Interviewer: A methionine on a strand, its backbone open to a hydrogen bond, marks this site on phosphoglycolate phosphatase from Pseudomonadota.

The target sequence is: MNNSDAPRFADRLPSFLDAIIFDFDGVLAESVDVKTRAFAALYQEAGPDVVGQVIAHHEAHGGVSRFDKIRHYHAAFLGTPLTDDEVTRWADRFGGLVEDAVAQAPEVPGAGALLAFLKDRLPLFIVSGTPEIELLRILQRRNMTSFFAEMRGSPAKKAALTADILVRHQLEAGRVLFIGDATTDFEAACQAGCLFLGRVPAGASSPFPAGVAVVPDLVALPGVLKPCLKP

The starting minibinder, 85 residues long, is: MSRLKRETLDLIEKSVEILNRLMQLVDDDDFDFKYRIMDLKSGAYKALRIVNSDVEESARIIKDVYRKAKVLQREVFRKYPERVS

Predicted starting complex, target first:
Amino acid sequence: MNNSDAPRFADRLPSFLDAIIFDFDGVLAESVDVKTRAFAALYQEAGPDVVGQVIAHHEAHGGVSRFDKIRHYHAAFLGTPLTDDEVTRWADRFGGLVEDAVAQAPEVPGAGALLAFLKDRLPLFIVSGTPEIELLRILQRRNMTSFFAEMRGSPAKKAALTADILVRHQLEAGRVLFIGDATTDFEAACQAGCLFLGRVPAGASSPFPAGVAVVPDLVALPGVLKPCLKP
Amino acid sequence: MSRLKRETLDLIEKSVEILNRLMQLVDDDDFDFKYRIMDLKSGAYKALRIVNSDVEESARIIKDVYRKAKVLQREVFRKYPERVS
Repeated sequence: MNNSDAPRFADRLPSFLDAIIFDFDGVLAESVDVKTRAFAALYQEAGPDVVGQVIAHHEAHGGVSRFDKIRHYHAAFLGTPLTDDEVTRWADRFGGLVEDAVAQAPEVPGAGALLAFLKDRLPLFIVSGTPEIELLRILQRRNMTSFFAEMRGSPAKKAALTADILVRHQLEAGRVLFIGDATTDFEAACQAGCLFLGRVPAGASSPFPAGVAVVPDLVALPGVLKPCLKP
Repeated sequence: MSRLKRETLDLIEKSVEILNRLMQLVDDDDFDFKYRIMDLKSGAYKALRIVNSDVEESARIIKDVYRKAKVLQREVFRKYPERVS
């Protein structure tokens, strides 16, 4: 199902936008299931049957720590129980694979073209739930750092980061567009008074209240945003 | 990746880590320190934006940012000595 609101969203835009704030995961990169991909990679050498068991268990046990999962997978699926030191080393490798998996994730369709289109026309920012140092490494590995005035992440909350950017860059909230895929993005935009556009993959249900504009990807956005940008 | 680029990226990360810790240490209403911390972070972002196109200028910028971040750290520790650990 195509749930694009891009043409009608143009009617909500001001004469000129002063900035755009992006979430990263699920907006610029197809990275939402990062932990699943990282566990698959961690156990890749054990073969597809073990990987399948790991994925199934991981998806069924969202609240269980990576430490406990790794201990379980080695004992139950590999038959090779780990010492505490070995579990720690595997958990460290898992952390690196989370970063690797996000760095290698495909772009959301149209993301690269949109960023290239917007470059040098207005300031762009990232506000992400990803730990900020990890975010910076990911963006560098993806060759995306040149697009953004600031690349902000956790532990600071998205609403606080958004408010800080508006104040320090002297931005009028009503001329700032926040593009996000999660309710935390929408809440940050609302608290700051920013315009909001949701990204919701084709075929997925929107997590946003009724009336919130969404797009399935970023392909249509250069055309939608062009009238709101200085030549 | 060149040695200079790797060293520059490491120093950018180290500088941002320092500045983020300082932001957590200062009071929410300590606007002087908060603006000075963010001014230095803006320099780190600039270094990161150009590291692929001009690694020598990126390195020059981040060496200056790092030096100033260490100076600012001493000033913050002086004002908030009970929070240093």

How do they meet?

Designer: The binder uses two helices. On the second, Tyr45 hydrogen-bonds to the backbone of that target methionine, Met151, while Leu48 rests against it. On the first, Val16 covers the target's Ile133 and Leu136. Every residue numbered above 100 is the target's, and every mutation is in the binder. All structures and outcomes here are computed, not measured.

Interviewer: The first step is Glu17Lys/Met38Trp/Asn52Ser. Does it hurt or help binding?

Designer: It helps, in the prediction, and all three mutations are carried forward. Trp38 keeps methionine's contacts with the target's Arg152 and Arg168, and its broad ring also reaches Glu150. Lys17 lies on Ile133 as the glutamate does, though it brings a positive charge near Arg137. Ser52, like asparagine, only grazes Gln140 and Asn143. No single mutation can take the credit.

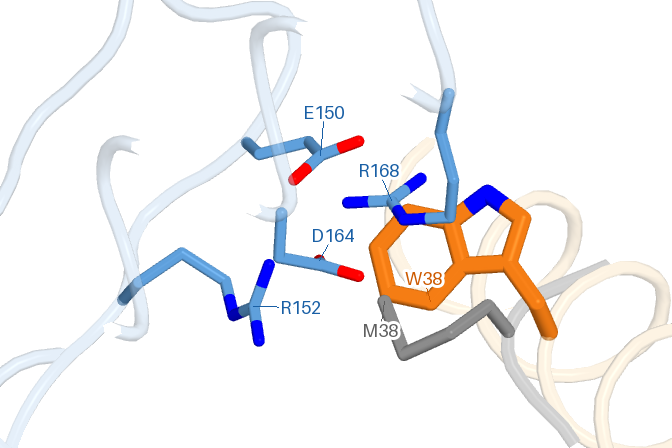
Met38Trp, with the old side chain gray, the new one orange, and target residues Glu150, Arg152, Asp164 and Arg168 blue. Each close-up shows one of several predicted models, with close polar atoms joined by dashes; the discussion ignores those that don't recur across predictions.

Interviewer: Where does Leu9Thr/Glu13Ala/Asn20Leu stand against the best design so far?

Designer: Far behind in predicted binding. Before the change, Leu9 leans on the target's Gln140, Glu13 forms a salt bridge with Arg137, and Asn20 hydrogen-bonds to Glu132. The variant cannot be placed reliably, so its contacts are unknown, but alanine and leucine side chains cannot supply those polar links.

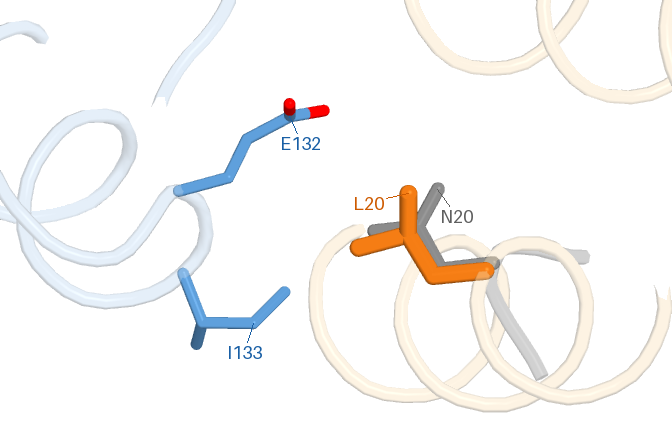
Asn20Leu beside the target's Glu132 and Ile133.

Interviewer: Is Lys5Glu/Asn20Phe/Leu48Met a gain, a loss or neutral?

Designer: A large predicted loss, with no dependable pose. Lys5 only brushes the target's Gln140, so the other positions are likelier causes. Phenylalanine cannot reproduce Asn20's hydrogen bond, and a flexible methionine may fit less well than branched Leu48 among Leu136, Thr145 and Met151.

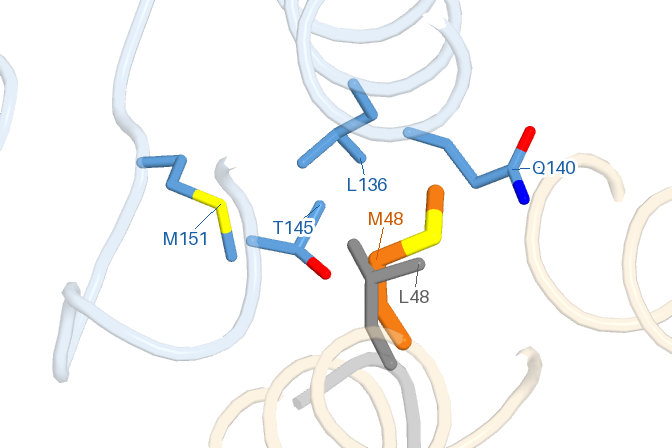
Leu48Met among target residues Leu136, Gln140, Thr145 and Met151.

Interviewer: Does Glu13Val/Asn20Lys improve binding?

Designer: No, the prediction is a large regression, and the binder's placement is uncertain. Valine removes the charge that pairs with the target's Arg137. Lysine might seem a natural partner for Glu132, but it is much longer than asparagine and may not suit the spacing. Either mutation could be responsible.

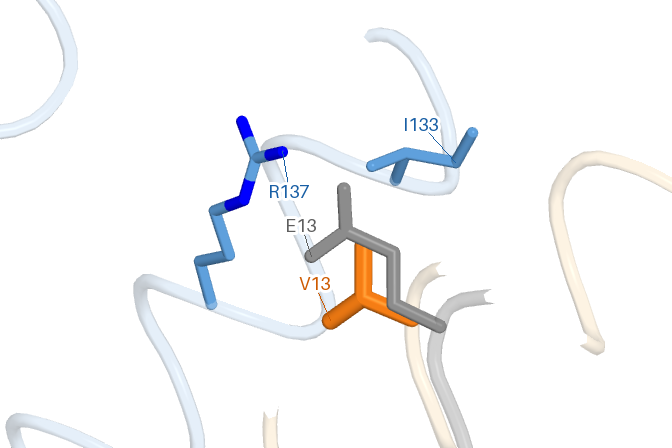
Glu13Val with the target's Ile133 and Arg137.

Interviewer: What consequence does Glu13Met/Trp38Glu have?

Designer: Modelled binding becomes weaker. Met13 touches the target's Leu136 and Arg137 but gives up the salt bridge. Glu38 forms a new bridge with Arg168, yet loses tryptophan's contacts with Glu150 and Arg152 and sits near the negative Asp164. Elsewhere, the binder's Tyr45 gains a hydrogen bond to Glu132, while Arg49 loses one to the Phe148 backbone. The new interactions apparently fail to repay the losses.

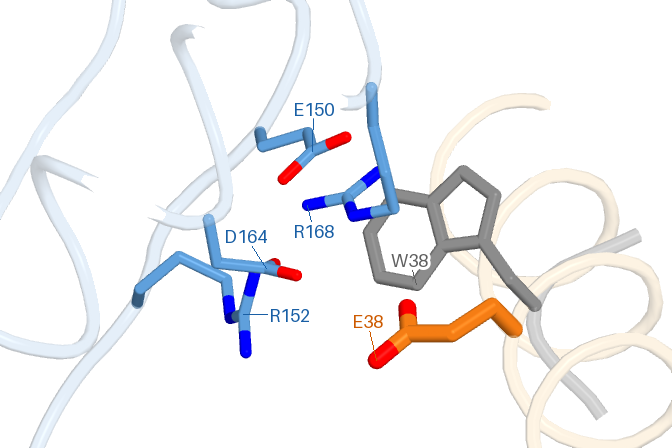
Trp38Glu near target residues Glu150, Arg152, Asp164 and Arg168.

Interviewer: Tell me if Lys5Arg/Val16Ile compromises binding.

Designer: Yes, predicted binding is badly compromised. Arg5 skims the target's Gln140 just as lysine does, and Ile16 keeps valine's contacts with Ile133 and Leu136. The binder's Arg49 loses its bond to the Phe148 backbone. Extra bulk at position 16 may shift the helices, but the contacts do not explain so large a drop.

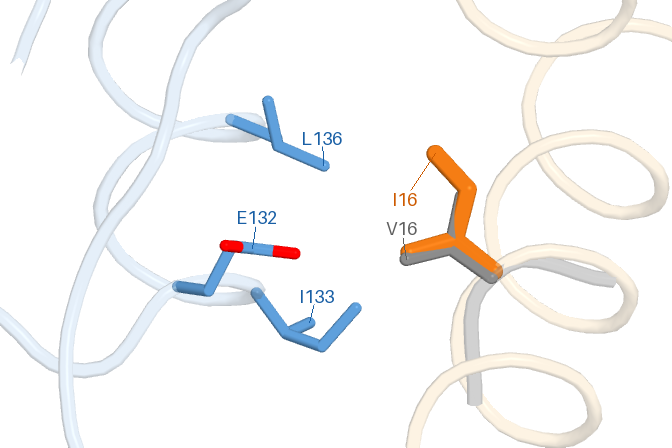
Val16Ile with the target's Glu132, Ile133 and Leu136.

Interviewer: Does Phe31Lys/Lys34Gln hurt or help?

Designer: It helps predicted binding, and both mutations join the best design so far. These positions on the second helix make no lasting contact with the target before or after, so the contacts offer no explanation. An indirect effect on the binder's own structure is possible.

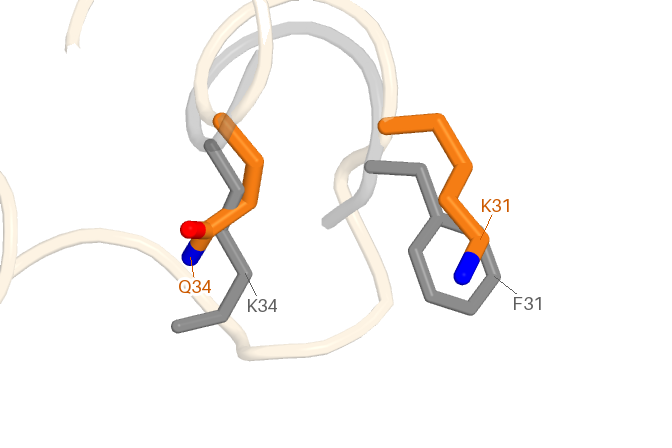
Phe31Lys/Lys34Gln, with no target residue close enough to be drawn.

Interviewer: Where does Lys17Leu/Arg49Gly stand relative to that design?

Designer: Behind it, by the prediction. Leu17 keeps the contact with the target's Ile133 and removes a positive charge beside Arg137, which looks harmless. Arg49, however, lies along Thr145 and Ser146 and hydrogen-bonds to the backbone of Phe148 and Ala149. Glycine loses those bonds, hardly reaches the surface and tends to loosen helices, making it the likelier cause.

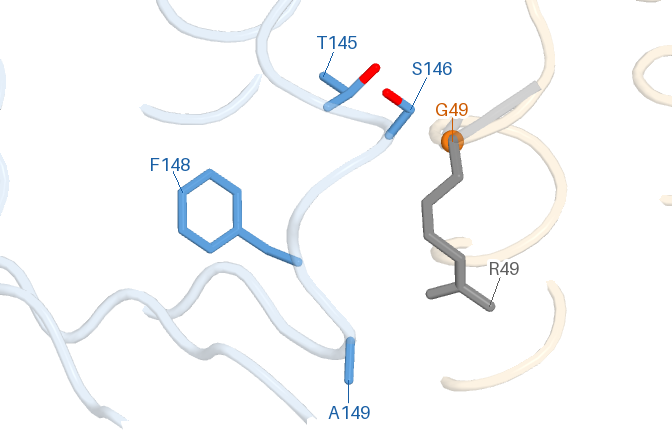
Arg49Gly beside target residues Thr145, Ser146, Phe148 and Ala149.

Interviewer: How would you label Gln24Glu/Trp38Met: gain, loss or neutral?

Designer: Neutral for computed binding, so it is not kept. Position 24 has no steady partner on the target either way. Met38 holds on to Arg168 but lets go of Arg152, which the binder's Tyr45 now touches. This suggests that tryptophan is not essential at position 38.

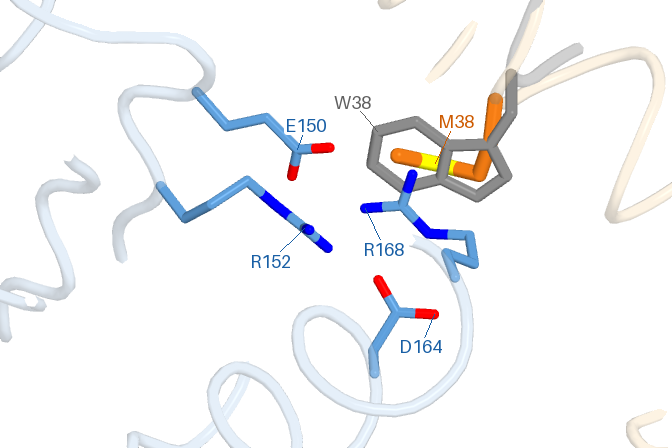
Trp38Met with the target's Glu150, Arg152, Asp164 and Arg168.

Interviewer: Is Asn20Tyr/Lys41Asn/Ser52Asn an improvement?

Designer: No, it is a large predicted regression, without a trustworthy pose. In the best design so far, Ser52 is peripheral, but Asn20 and Lys41 hold the target's Glu132 from different helices, by a hydrogen bond and a salt bridge. A bulky tyrosine and a short, uncharged asparagine probably dismantle that arrangement.

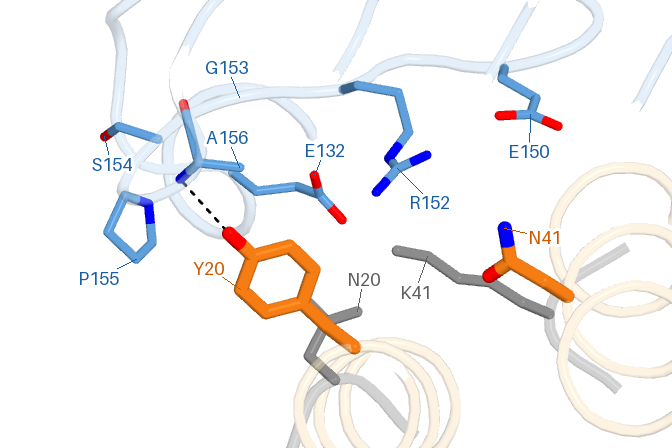
Asn20Tyr/Lys41Asn with target residues including Glu132, Glu150 and Arg152.

Interviewer: What does Val16Met/Asn20Asp/Lys41Phe do to binding?

Designer: Binding is expected to become much weaker, and no clear docking emerges. Aspartate would face the target's Glu132 with a like charge, just as phenylalanine removes the lysine that balances it. Methionine may also crowd the spot where Val16 meets Ile133 and Leu136.

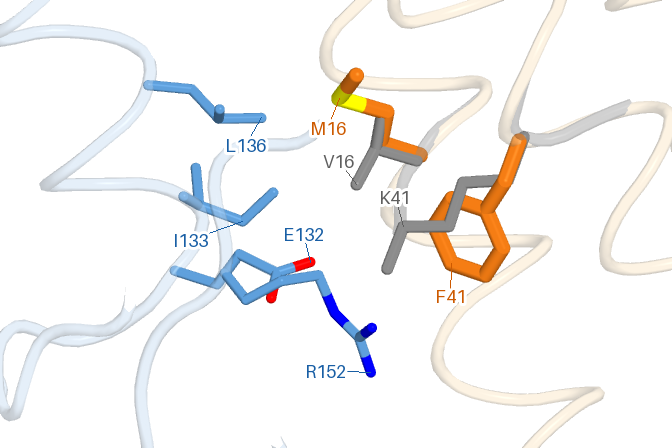
Val16Met/Lys41Phe laid onto the earlier design's pose, with the target's Glu132, Ile133, Leu136 and Arg152.

Interviewer: Does Arg49Asn/Ser52Leu compromise binding?

Designer: Yes, severely, in the prediction. Asn49 hydrogen-bonds to the target's Thr145 but lacks arginine's bonds to the Phe148 and Ala149 backbone. Leu52 settles against Gln140, which serine only grazes, while the binder's Leu48 loses its Met151 contact and its backbone bond to Thr145. The new contacts may come at the cost of unseating this end of the helix.

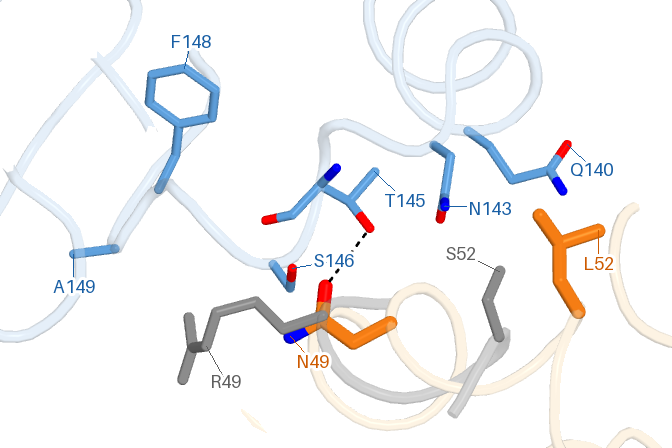
Arg49Asn/Ser52Leu with target residues Gln140, Asn143, Thr145, Ser146, Phe148 and Ala149.

Interviewer: Say whether Leu9Ser/Tyr45Asn/Leu48Tyr hurts or helps.

Designer: It hurts predicted binding greatly and leaves the pose unresolved. Tyr45 normally lies over the target's Glu150 and Met151 and bonds to the strand's backbone, a reach asparagine probably lacks. Tyrosine may be too large for Leu48's place, and serine offers Gln140 less surface than Leu9. These effects cannot be separated.

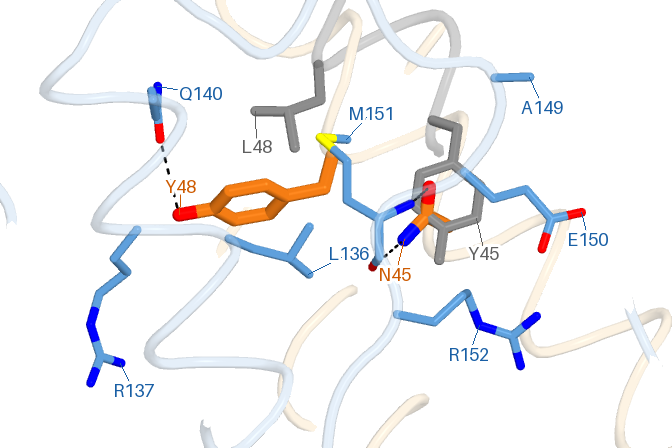
Tyr45Asn/Leu48Tyr with target residues including Leu136, Gln140, Glu150 and Met151.

Interviewer: How does Leu9Ala/Trp38Leu compare with the best design so far?

Designer: It is predicted to fall far behind. Ala9 scarcely reaches the target's Gln140, and Leu38 keeps Arg168 but loses Arg152, although the binder's Tyr45 picks up that contact. Methionine at position 38 shows the same pattern without a penalty, so suspicion falls on the shortened position 9 or on leucine's branched shape at 38.

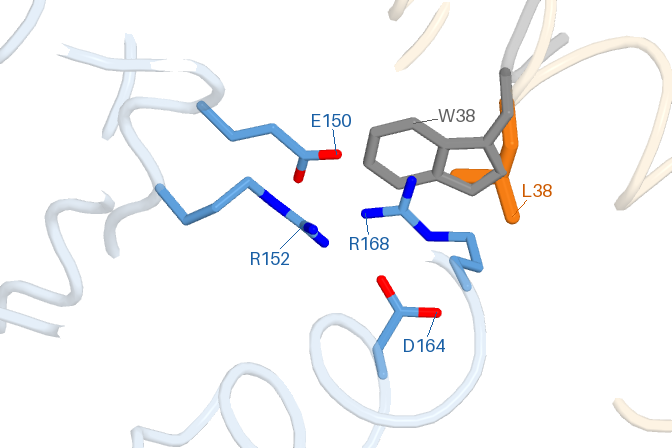
Trp38Leu beside the target's Glu150, Arg152, Asp164 and Arg168.

Interviewer: Gain, loss or neutral for Trp38Glu/Tyr45His?

Designer: A large computed loss. His45 preserves tyrosine's contacts with the target's Glu150 and Met151, including the backbone bond. Glu38 again drops Arg152 and pairs with Arg168 close to Asp164, and the binder's Arg49 loses its bond to Phe148. Repulsion from Asp164 would fit both glutamate variants, though histidine's smaller ring may contribute.

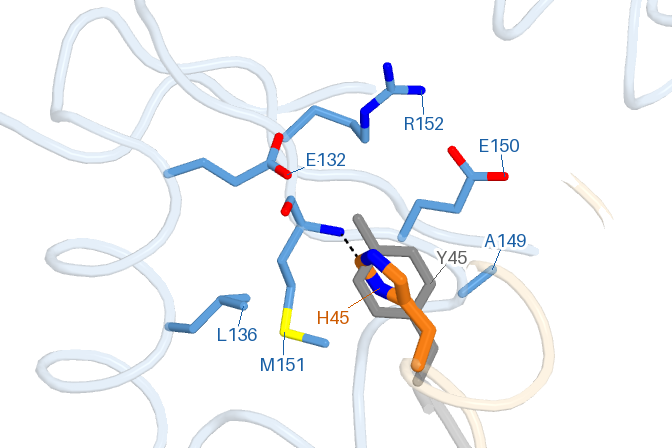
Tyr45His with target residues including Glu132, Glu150, Met151 and Arg152.

Interviewer: Does Glu13Lys/Lys17Ala represent an improvement?

Designer: No, a steep regression is predicted, with no reliable placement. Lysine at position 13 would turn the attraction to the target's Arg137 into repulsion, and alanine would cover less of Ile133 than Lys17 does. The charge reversal is a plausible cause, but it is not isolated.

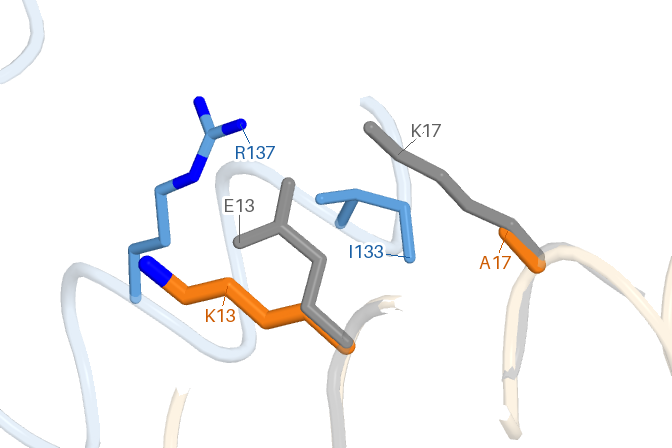
Glu13Lys/Lys17Ala laid onto the earlier design's pose, with the target's Ile133 and Arg137.

Interviewer: What follows from Lys5Tyr/Lys17Gln/Ser52Asn?

Designer: Modelled binding becomes much weaker. Tyr5 and Asn52 turn glancing contacts into hydrogen bonds with the target's Gln140 and Asn143, respectively. Gln17 stays on Ile133 without lysine's charge near Arg137. All of that looks favorable, so the contacts do not account for the result.

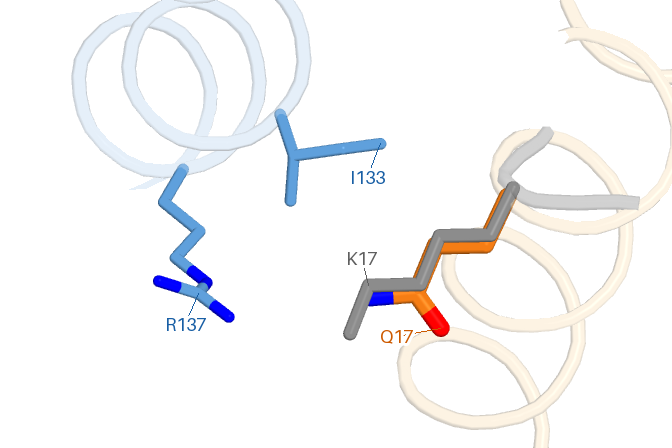
Lys17Gln beside target residues Ile133 and Arg137.

Interviewer: Is binding compromised by Trp38Gln/Lys41Trp/Leu48Ser?

Designer: Yes, heavily, according to the prediction, and the pose is uncertain. Tryptophan cannot replace Lys41's salt bridge to the target's Glu132. Serine is probably too small and polar for Leu48's place against Leu136 and Met151, and glutamine offers Arg152 and Arg168 less surface than Trp38.

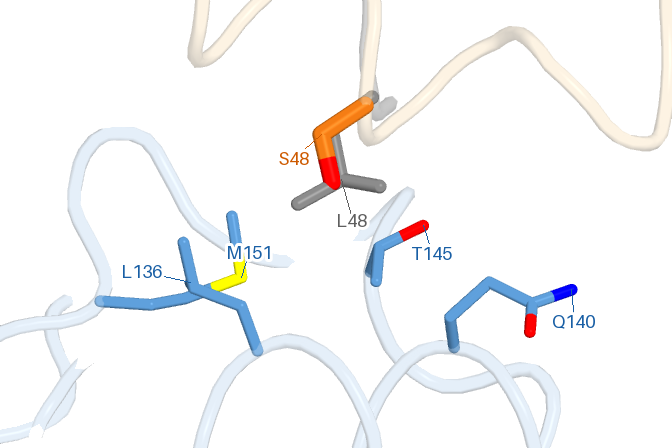
Leu48Ser laid onto the earlier design's pose, with the target's Leu136, Gln140, Thr145 and Met151.

Interviewer: Which design comes out best overall?

Designer: The one carrying Glu17Lys/Phe31Lys/Lys34Gln/Met38Trp/Asn52Ser. It is predicted to bind far better than the start, and its interface is modelled with confidence.

Its sequence is: MSRLKRETLDLIEKSVKILNRLMQLVDDDDKDFQYRIWDLKSGAYKALRIVSSDVEESARIIKDVYRKAKVLQREVFRKYPERVS

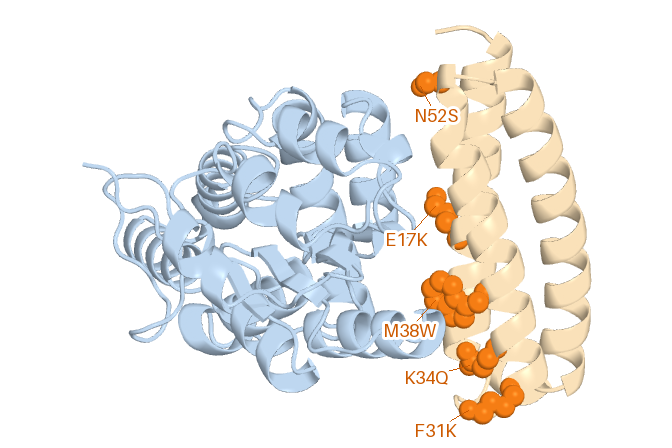
The whole final complex, with the target pale blue, the binder pale orange and the side chains that differ from the start as orange spheres.

Interviewer: What does this target want from a binder?

Designer: The predictions favor closely fitted nonpolar side chains with specific polar partners around them, though mutations always come in groups here, so each role is an inference. On the first helix, they favor Leu9 against the target's Gln140, a compact Val16 over Ile133 and Leu136, and an acidic Glu13 facing Arg137. The target's Glu132 is best served by a small neutral hydrogen-bond donor, Asn20, together with a positive Lys41 from the second helix. Every variant that changes either one lacks a reliable pose.

Elsewhere on the second helix, the predictions favor Leu48 against Leu136 and Met151, with an aromatic Tyr45 and a long Arg49 bonding to the target's backbone. Position 38 accepts tryptophan or methionine against Arg168. Lys17, Lys31, Gln34 and Ser52 belong to the favored design, although their contacts do not show why.

The predictions argue against an acid near Asp164 or Glu132, against shortening Leu9 or Arg49, and against assuming that similar side chains can stand in for Val16 or Leu48. They favor preserving the central contacts over adding hydrogen bonds at the rim.